Substitutions in a nanobody against a Vibrio DUF3081 family protein

The target, a DUF3081 family protein from Vibrio: MSYKIDPNDIQHTYDLVMSRGIPTEHGRVLDGVEARVDCGDYEVYLRGYGAQVKMRGHNSYHVDYAEQALRDDFLRRVAAMAK

The starting nanobody, numbered sequentially along the chain: QVQLQESGGGLVQAGDSLRLSCAASGRTGGLLVAGWFRQAPGKEREFVAGISLLFGNTHYADFVKGRFTISRDNVKNTVYLQMNSLKPEDTAVYYCAARNLLKISTRPEEYAYWGQGTQVTVSS

Predicted structure:
């Protein structure tokens, strides 16, 4: 049973990290969560703590992760940052 | 740096249509939202329409309701506003705006980049 994050929280956290984070080579980072945009492929994603979530559409996403627990912990962090 | 250039404005009669274009140049790869705003003499700049450059979803001001359509061509880095059934109260300078954030904001102060504007005049 995987944690299901609200896609709006992904969007909100992306905007928060880009607004308040410090620069990295490919984006910005806040509280260990890096927001990036891949300009060549028009892809935006959040990454950190052994996982990443990539937006696929307005209401859809894909998550890459090393382990299931890291996936769920990361998505809960993303959702918590959106509050 | 990003430059936005509007075109397609002009003088038309009530009931006519116009299509506005907004061409983006420079370092456009970080832009995520584009929008159209308008400003009539003596009024504040107001939101007309916005579009996600990433996903294509749109948002319109209440006064637009079915008359205007925003669209994009990411290959050409261009955003369009198709304006149908124009009314004299649509007379304004129309501005293209863009931002590096995902939310389609209706607030002008949240947009980082602006064009110079194109005049639309709708006569009776």
């Amino acid at each position: 049973m995987s944690y299901k994050i609200d896609p709006n929280d992904i969007q909100h956290t992306y905007d928060l990290v880009m607004s308040r984070g410090i620069p990295t080579e490919h984006g910005r980072v806040l509280d260990g969560v890096e927001a990036r945009v891949d300009c060549g492929d028009y892809e935006v994603y959040l990454r950190g703590y052994g996982a990443q979530v990539k937006m696929r559409g307005h209401n859809s996403y894909h998550v890459d992760y090393a382990e299931q627990a890291l996936r769920d912990d990361f998505l809960r962090r993303v959702a918590a940052m959106a509050k | 740096q990003v430059q936005l250039q509007e075109s397609g404005g002009g003088l038309v009669q009530a009931g006519d249509s116009l299509r506005l274009s907004c061409a983006a140049s420079g370092r456009t790869g970080g832009l995520l939202v584009a929008g159209w705003f308008r400003q009539a003499p003596g009024k504040e700049r107001e939101f007309v329409a916005g579009i996600s450059l990433l996903f294509g979803n749109t948002h319109y001001a209440d006064f637009v309701k079915g008359r205007f359509t925003i669209s994009r061509d990411n290959v050409k880095n261009t955003v369009y506003l198709q304006m149908n059934s124009l009314k004299p109260e649509d007379t304004a300078v129309y501005y293209c705006a863009a931002r590096n954030l995902l939310k389609i904001s209706t607030r002008p102060e949240e947009y980082a980049y602006w064009g110079q504007g194109t005049q639309v005049t709708v006569s009776s």

All structures and binding outcomes here are computed rather than measured, and they may be mistaken.

1. Q: In the starting design, L32 in CDR1 rests against the target's Y14, and K103 in CDR3 makes a backbone hydrogen bond to the target's D15. What does L32F/K103P do?

A: It gives a poorer predicted binder, and the start remains the running best. The model cannot place this variant reliably. Proline has no backbone NH to donate, so it may break the bond to D15, while phenylalanine may crowd Y14. Either could be responsible.

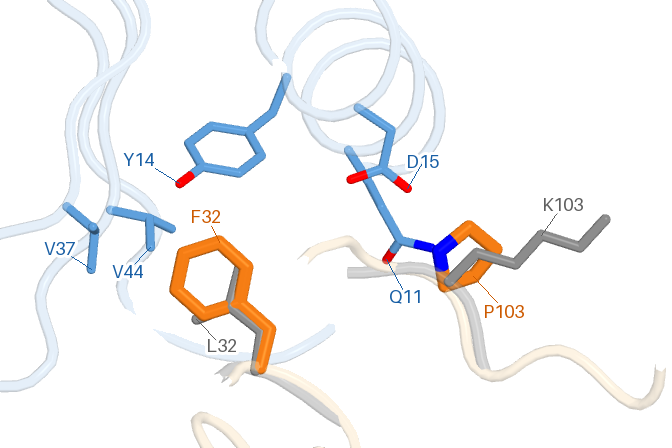
L32F/K103P laid onto the earlier pose near target Q11, Y14 and D15, with old side chains gray, new ones orange and target residues blue. Only one of the repeated predictions is pictured each time, with dashes for its possible hydrogen bonds; the text follows the consensus of the predictions, so the two can differ.

2. Q: The binder's L101, in CDR3, lies against D15 on a target helix. How does L101R fare beside that acidic residue?

A: The result is a predicted loss, so leucine stays. No dependable pose emerges to show a salt bridge. Perhaps leucine's compact, nonpolar shape suits this helix surface better than a long, charged chain that is costly to strip of water.

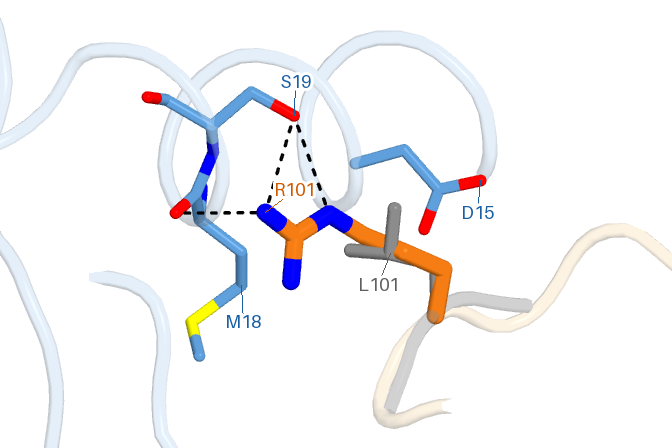
L101R beside target D15, M18 and S19.

3. Q: F55 in CDR2 covers the target's M55 and the loop residues R56, G57 and H58, while the binder's L101 meets target D15. What follows from F55Q/L101Y?

A: This variant is a poorer predicted binder and is dropped. Its placement is uncertain. Glutamine gives up the broad aromatic face that covers the loop, and tyrosine adds bulk by the helix, but the trial cannot separate these effects.

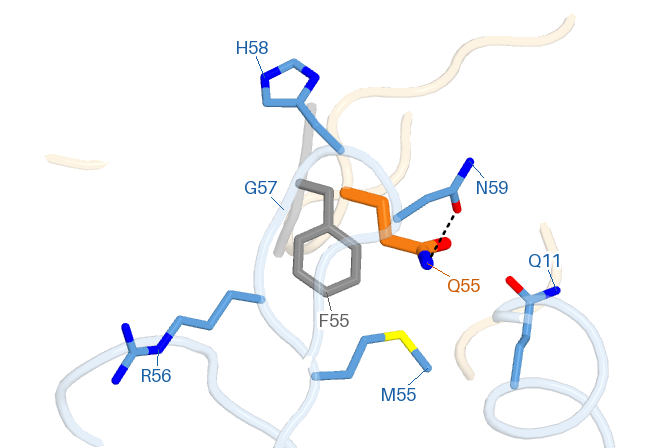
F55Q with target M55, R56, G57 and H58.

4. Q: The binder's L32 touches target Y14, and its L54, in CDR2, touches the target strand residues Y42 and V44. How does L32N/L54F compare with the start?

A: Predicted binding falls, and neither substitution is kept. With no trustworthy pose, the reasons are conjecture: asparagine offers Y14 less nonpolar surface, and phenylalanine may be too large for the space by the strand.

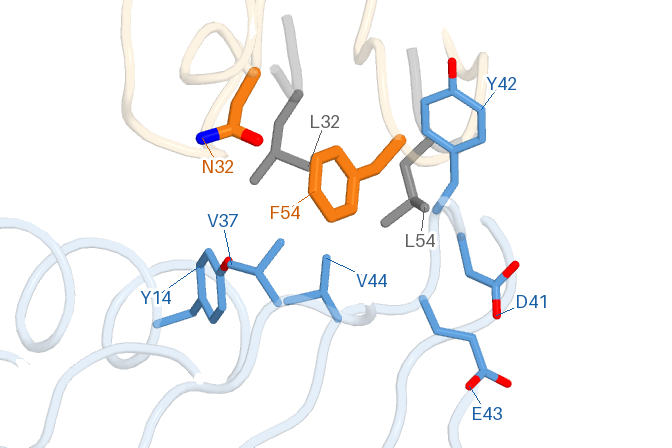
L32N/L54F near target Y14, Y42 and V44.

5. Q: What happens with L54A alone, which shortens the binder side chain lying against target Y42 and V44?

A: It brings a predicted gain and becomes the running best. A54 keeps the contact with Y42 but no longer reaches V44, and the binder's F55 loses touch with target R56. Lost contacts do not explain an improvement, though a small side chain may let CDR2 settle against the strand with less strain.

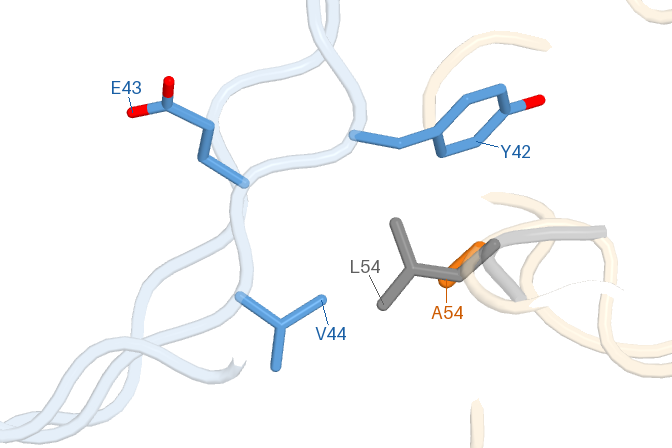
L54A next to target Y42, E43 and V44.

6. Q: L31 in CDR1 only grazes target Y42. L102 in CDR3 nestles among target Q11, Y14 and V44 and makes a backbone hydrogen bond to target D15. What is the effect of L31Y/L102E?

A: A large predicted loss follows, and the L54A design stands. The model finds no convincing arrangement for the complex. Glutamate would put a charge in a largely nonpolar site, close to the acidic D15, which seems the likelier cause, although the tyrosine may contribute.

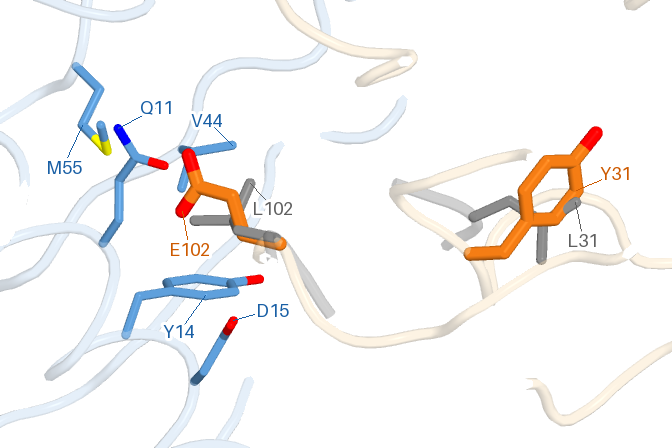
L31Y/L102E laid onto the earlier pose, with target Q11, Y14, D15 and V44.

7. Q: The binder's A54 sits against target Y42, and its L101 against target D15. Where does A54I/L101K leave the design?

A: It is a poorer predicted binder than the running best and is set aside. I54 reaches target V37 and C39 as well as Y42, and K101 stays against D15 while adding a hydrogen bond to target S19. The binder's F55 regains target R56, but its framework residue N74 loses target Y42. Extra contacts evidently need not help. The loss fits a preference for a small residue at 54, for leucine at 101, or both.

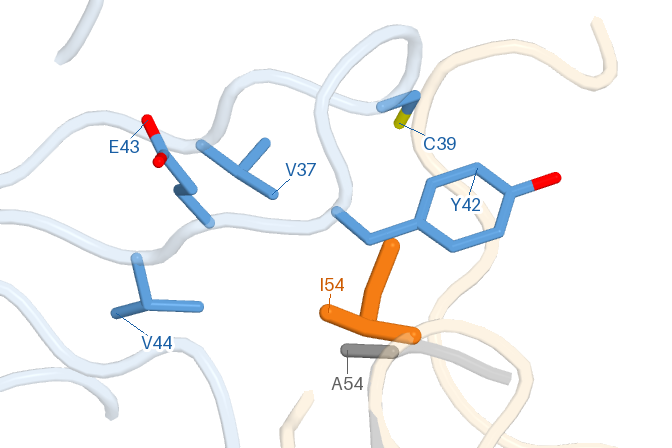
A54I with target V37, C39, Y42 and V44.

8. Q: In the running best, N57 in CDR2 lies against the target's H58 and hydrogen-bonds to it. What comes of N57Q?

A: Predicted binding weakens, so asparagine is retained. The variant has no well-defined pose. Glutamine carries the same amide one carbon farther out, which may spoil its fit with H58.

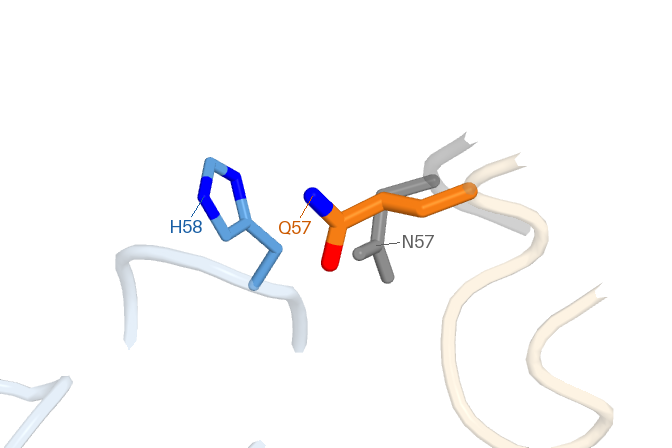
N57Q beside target H58.

9. Q: The binder's K103 bonds to target D15 through its backbone. How does the charge reversal K103E turn out?

A: It is a predicted loss and is not carried forward. The binding geometry is left unresolved. Glutamate can still offer the same backbone atoms, so the likely trouble is repulsion between its side chain and D15.

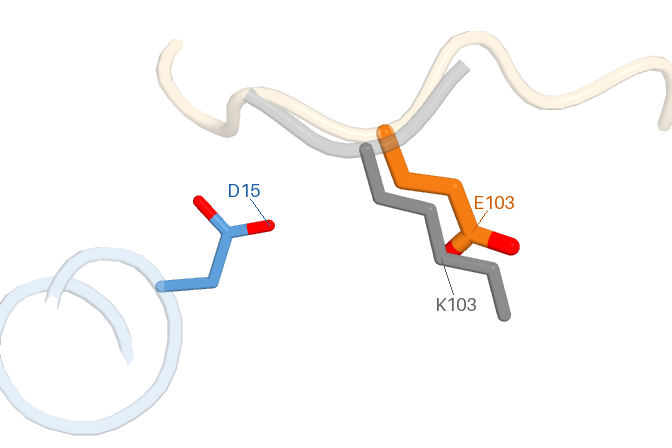
K103E beside target D15.

10. Q: G29 in CDR1 makes only glancing contact with C39 in a target loop. What does G29D change?

A: Predicted binding is about the same, and the running best keeps its glycine. D29 does settle against C39, but any benefit may be offset by the cost of restricting the loop or partly burying a charge.

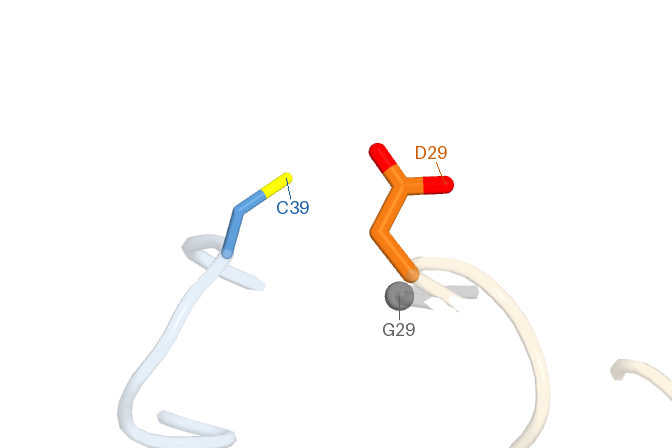
G29D next to target C39.

11. Q: With the binder's G29 brushing target C39 and its L101 resting on target D15, how does G29A/L101P perform?

A: The pair makes a much poorer predicted binder and is discarded. No reliable complex is modelled. Proline could distort CDR3 just ahead of L102 and K103, whose backbones bond to D15, though the alanine may share the blame.

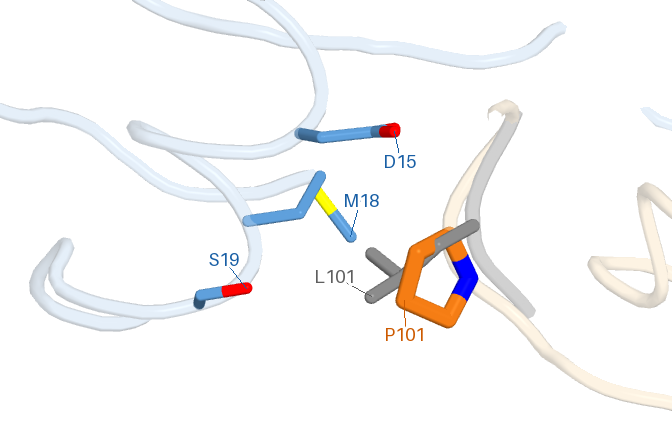
L101P laid onto the earlier pose, with target D15, M18 and S19.

12. Q: L53 in CDR2 skims target Y42, and the binder's K103 has its backbone bond to target D15. What results from L53I/K103Q?

A: This is a better predicted binder, and both substitutions join L54A in the running best. I53 now sits firmly against Y42. Q103 keeps the bond to D15 and adds contact with target H12, while the binder's F55 recovers target R56. Isoleucine's branching may suit the tyrosine ring, and neutral glutamine may fit beside H12 without glutamate's repulsion from D15. Neither can be credited alone.

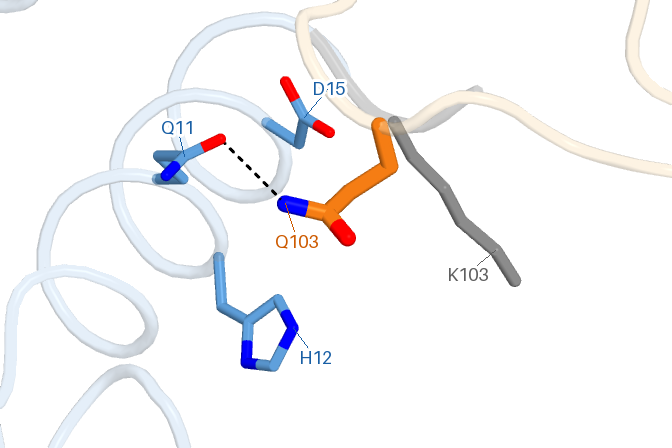
K103Q with target Q11, H12 and D15.

13. Q: The binder's G29 now lightly touches target C39 and Y42. What does G29A do by itself?

A: The outcome is a predicted loss, so glycine remains. A29 rests against C39 and no longer touches Y42. Size alone is an unlikely reason, since the larger aspartate made little difference in an earlier background, and the contacts offer no clear explanation.

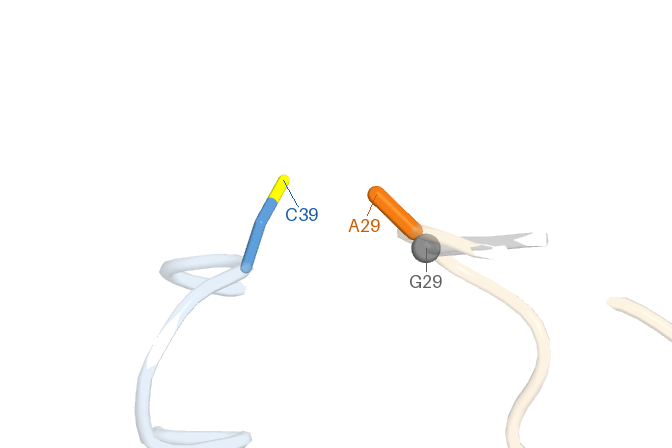
G29A next to target C39.

14. Q: S105 in CDR3 has no lasting contact with the target. What is the effect of S105P?

A: Predicted binding improves, and P105 enters the running best. The proline makes no lasting contact either, so the effect is presumably indirect. Its ring restricts the backbone and may hold CDR3 in a shape that presents residues 101 to 103 to the target helix.

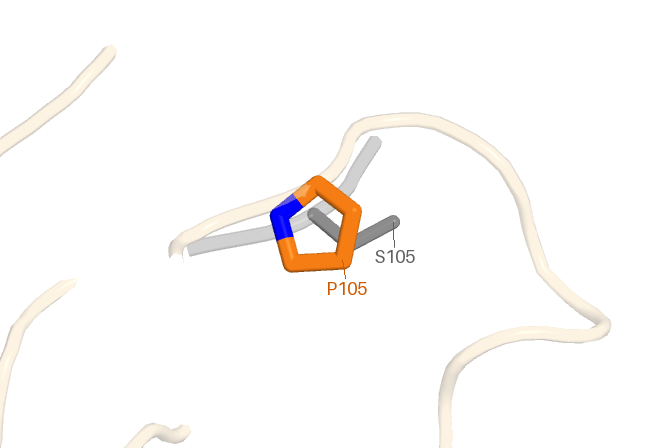
S105P, with no target residue close enough to be drawn.

15. Q: The binder's A54 touches target Y42, and its F55 now spans target V44, M55, R56, G57 and H58. How does A54E/F55R fare?

A: It produces a large predicted loss, leaving the running best unchanged. The model cannot settle on a binding mode. Both substitutions put long, charged side chains where nonpolar ones meet the target, and either might disrupt the fit of CDR2.

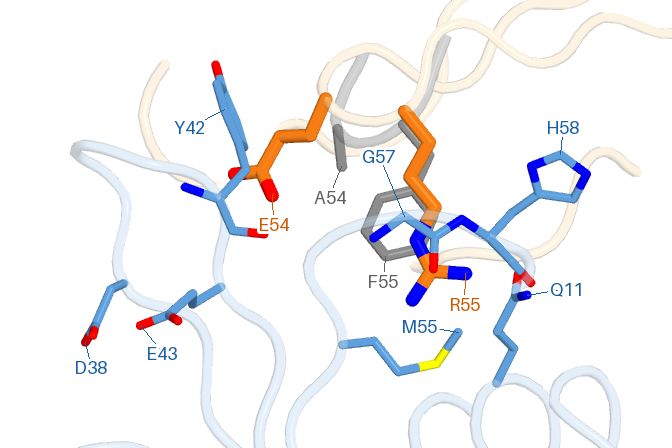
A54E/F55R laid onto the earlier pose, with target Y42, E43, M55, G57 and H58.

16. Q: Neither V33 in CDR1 nor N100 in CDR3 touches the target consistently. What does V33A/N100R do?

A: The variant is a better predicted binder, and both substitutions are kept. Neither new residue forms a steady contact, so the interface does not explain the gain. The two flank the binder's L32 and L101, and one or both may adjust how those loops sit.

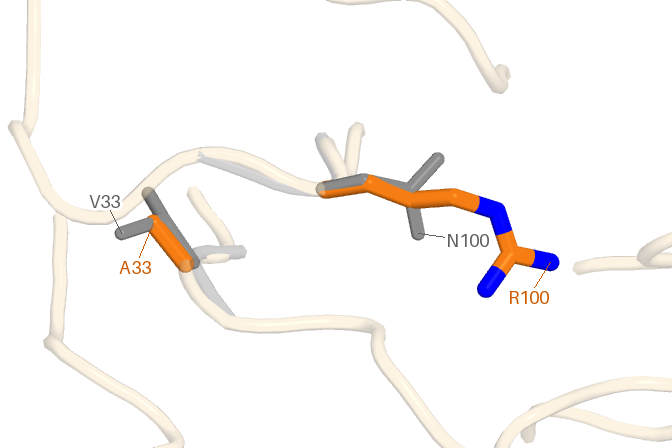
V33A/N100R, with no target residue close enough to be drawn.

The best design overall carries V33A/L53I/L54A/N100R/K103Q/S105P. It is a far better predicted binder than the start, and its interface is modelled with confidence.

Its sequence is: QVQLQESGGGLVQAGDSLRLSCAASGRTGGLLAAGWFRQAPGKEREFVAGISIAFGNTHYADFVKGRFTISRDNVKNTVYLQMNSLKPEDTAVYYCAARRLLQIPTRPEEYAYWGQGTQVTVSS

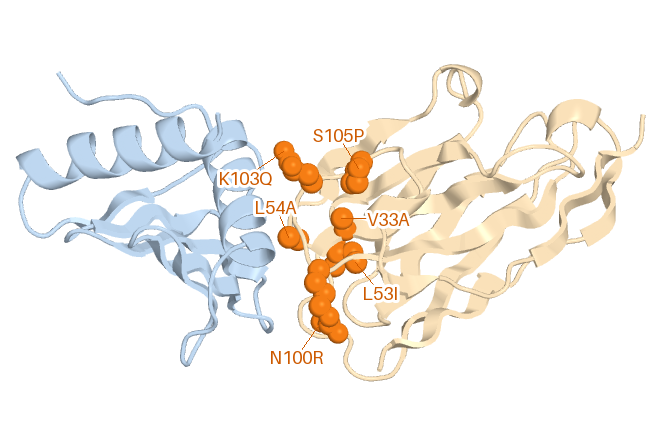
The final complex, with the target pale blue, the binder pale orange and the side chains that differ from the start as orange spheres.

Along the target's helix, the predictions favor leucine at binder position 101 against D15, and leucine at 102 among Q11, Y14 and V44. Backbone hydrogen bonds from binder residues 102 and 103 hold D15, and the neutral Q103 also meets target H12. Around target Y42, they favor the nonpolar binder residues L32, which also touches target Y14, and I53, with a small alanine at 54 and the framework's N74 alongside. The target's loop suits an aromatic F55 on the binder, spread over target Q11, V44 and M55 through H58, and a short amide, N57, beside H58. Away from the contacts, proline at binder position 105 and the A33/R100 pair are also favored.

The predictions argue against arginine at binder position 101, glutamate at 103, glutamine at 57 and alanine at 29, each tested alone. On the weaker evidence of paired substitutions, they also discourage replacing L32, putting bulk at 54, placing charge at 54, 55 or 102, and using proline at 101 or 103.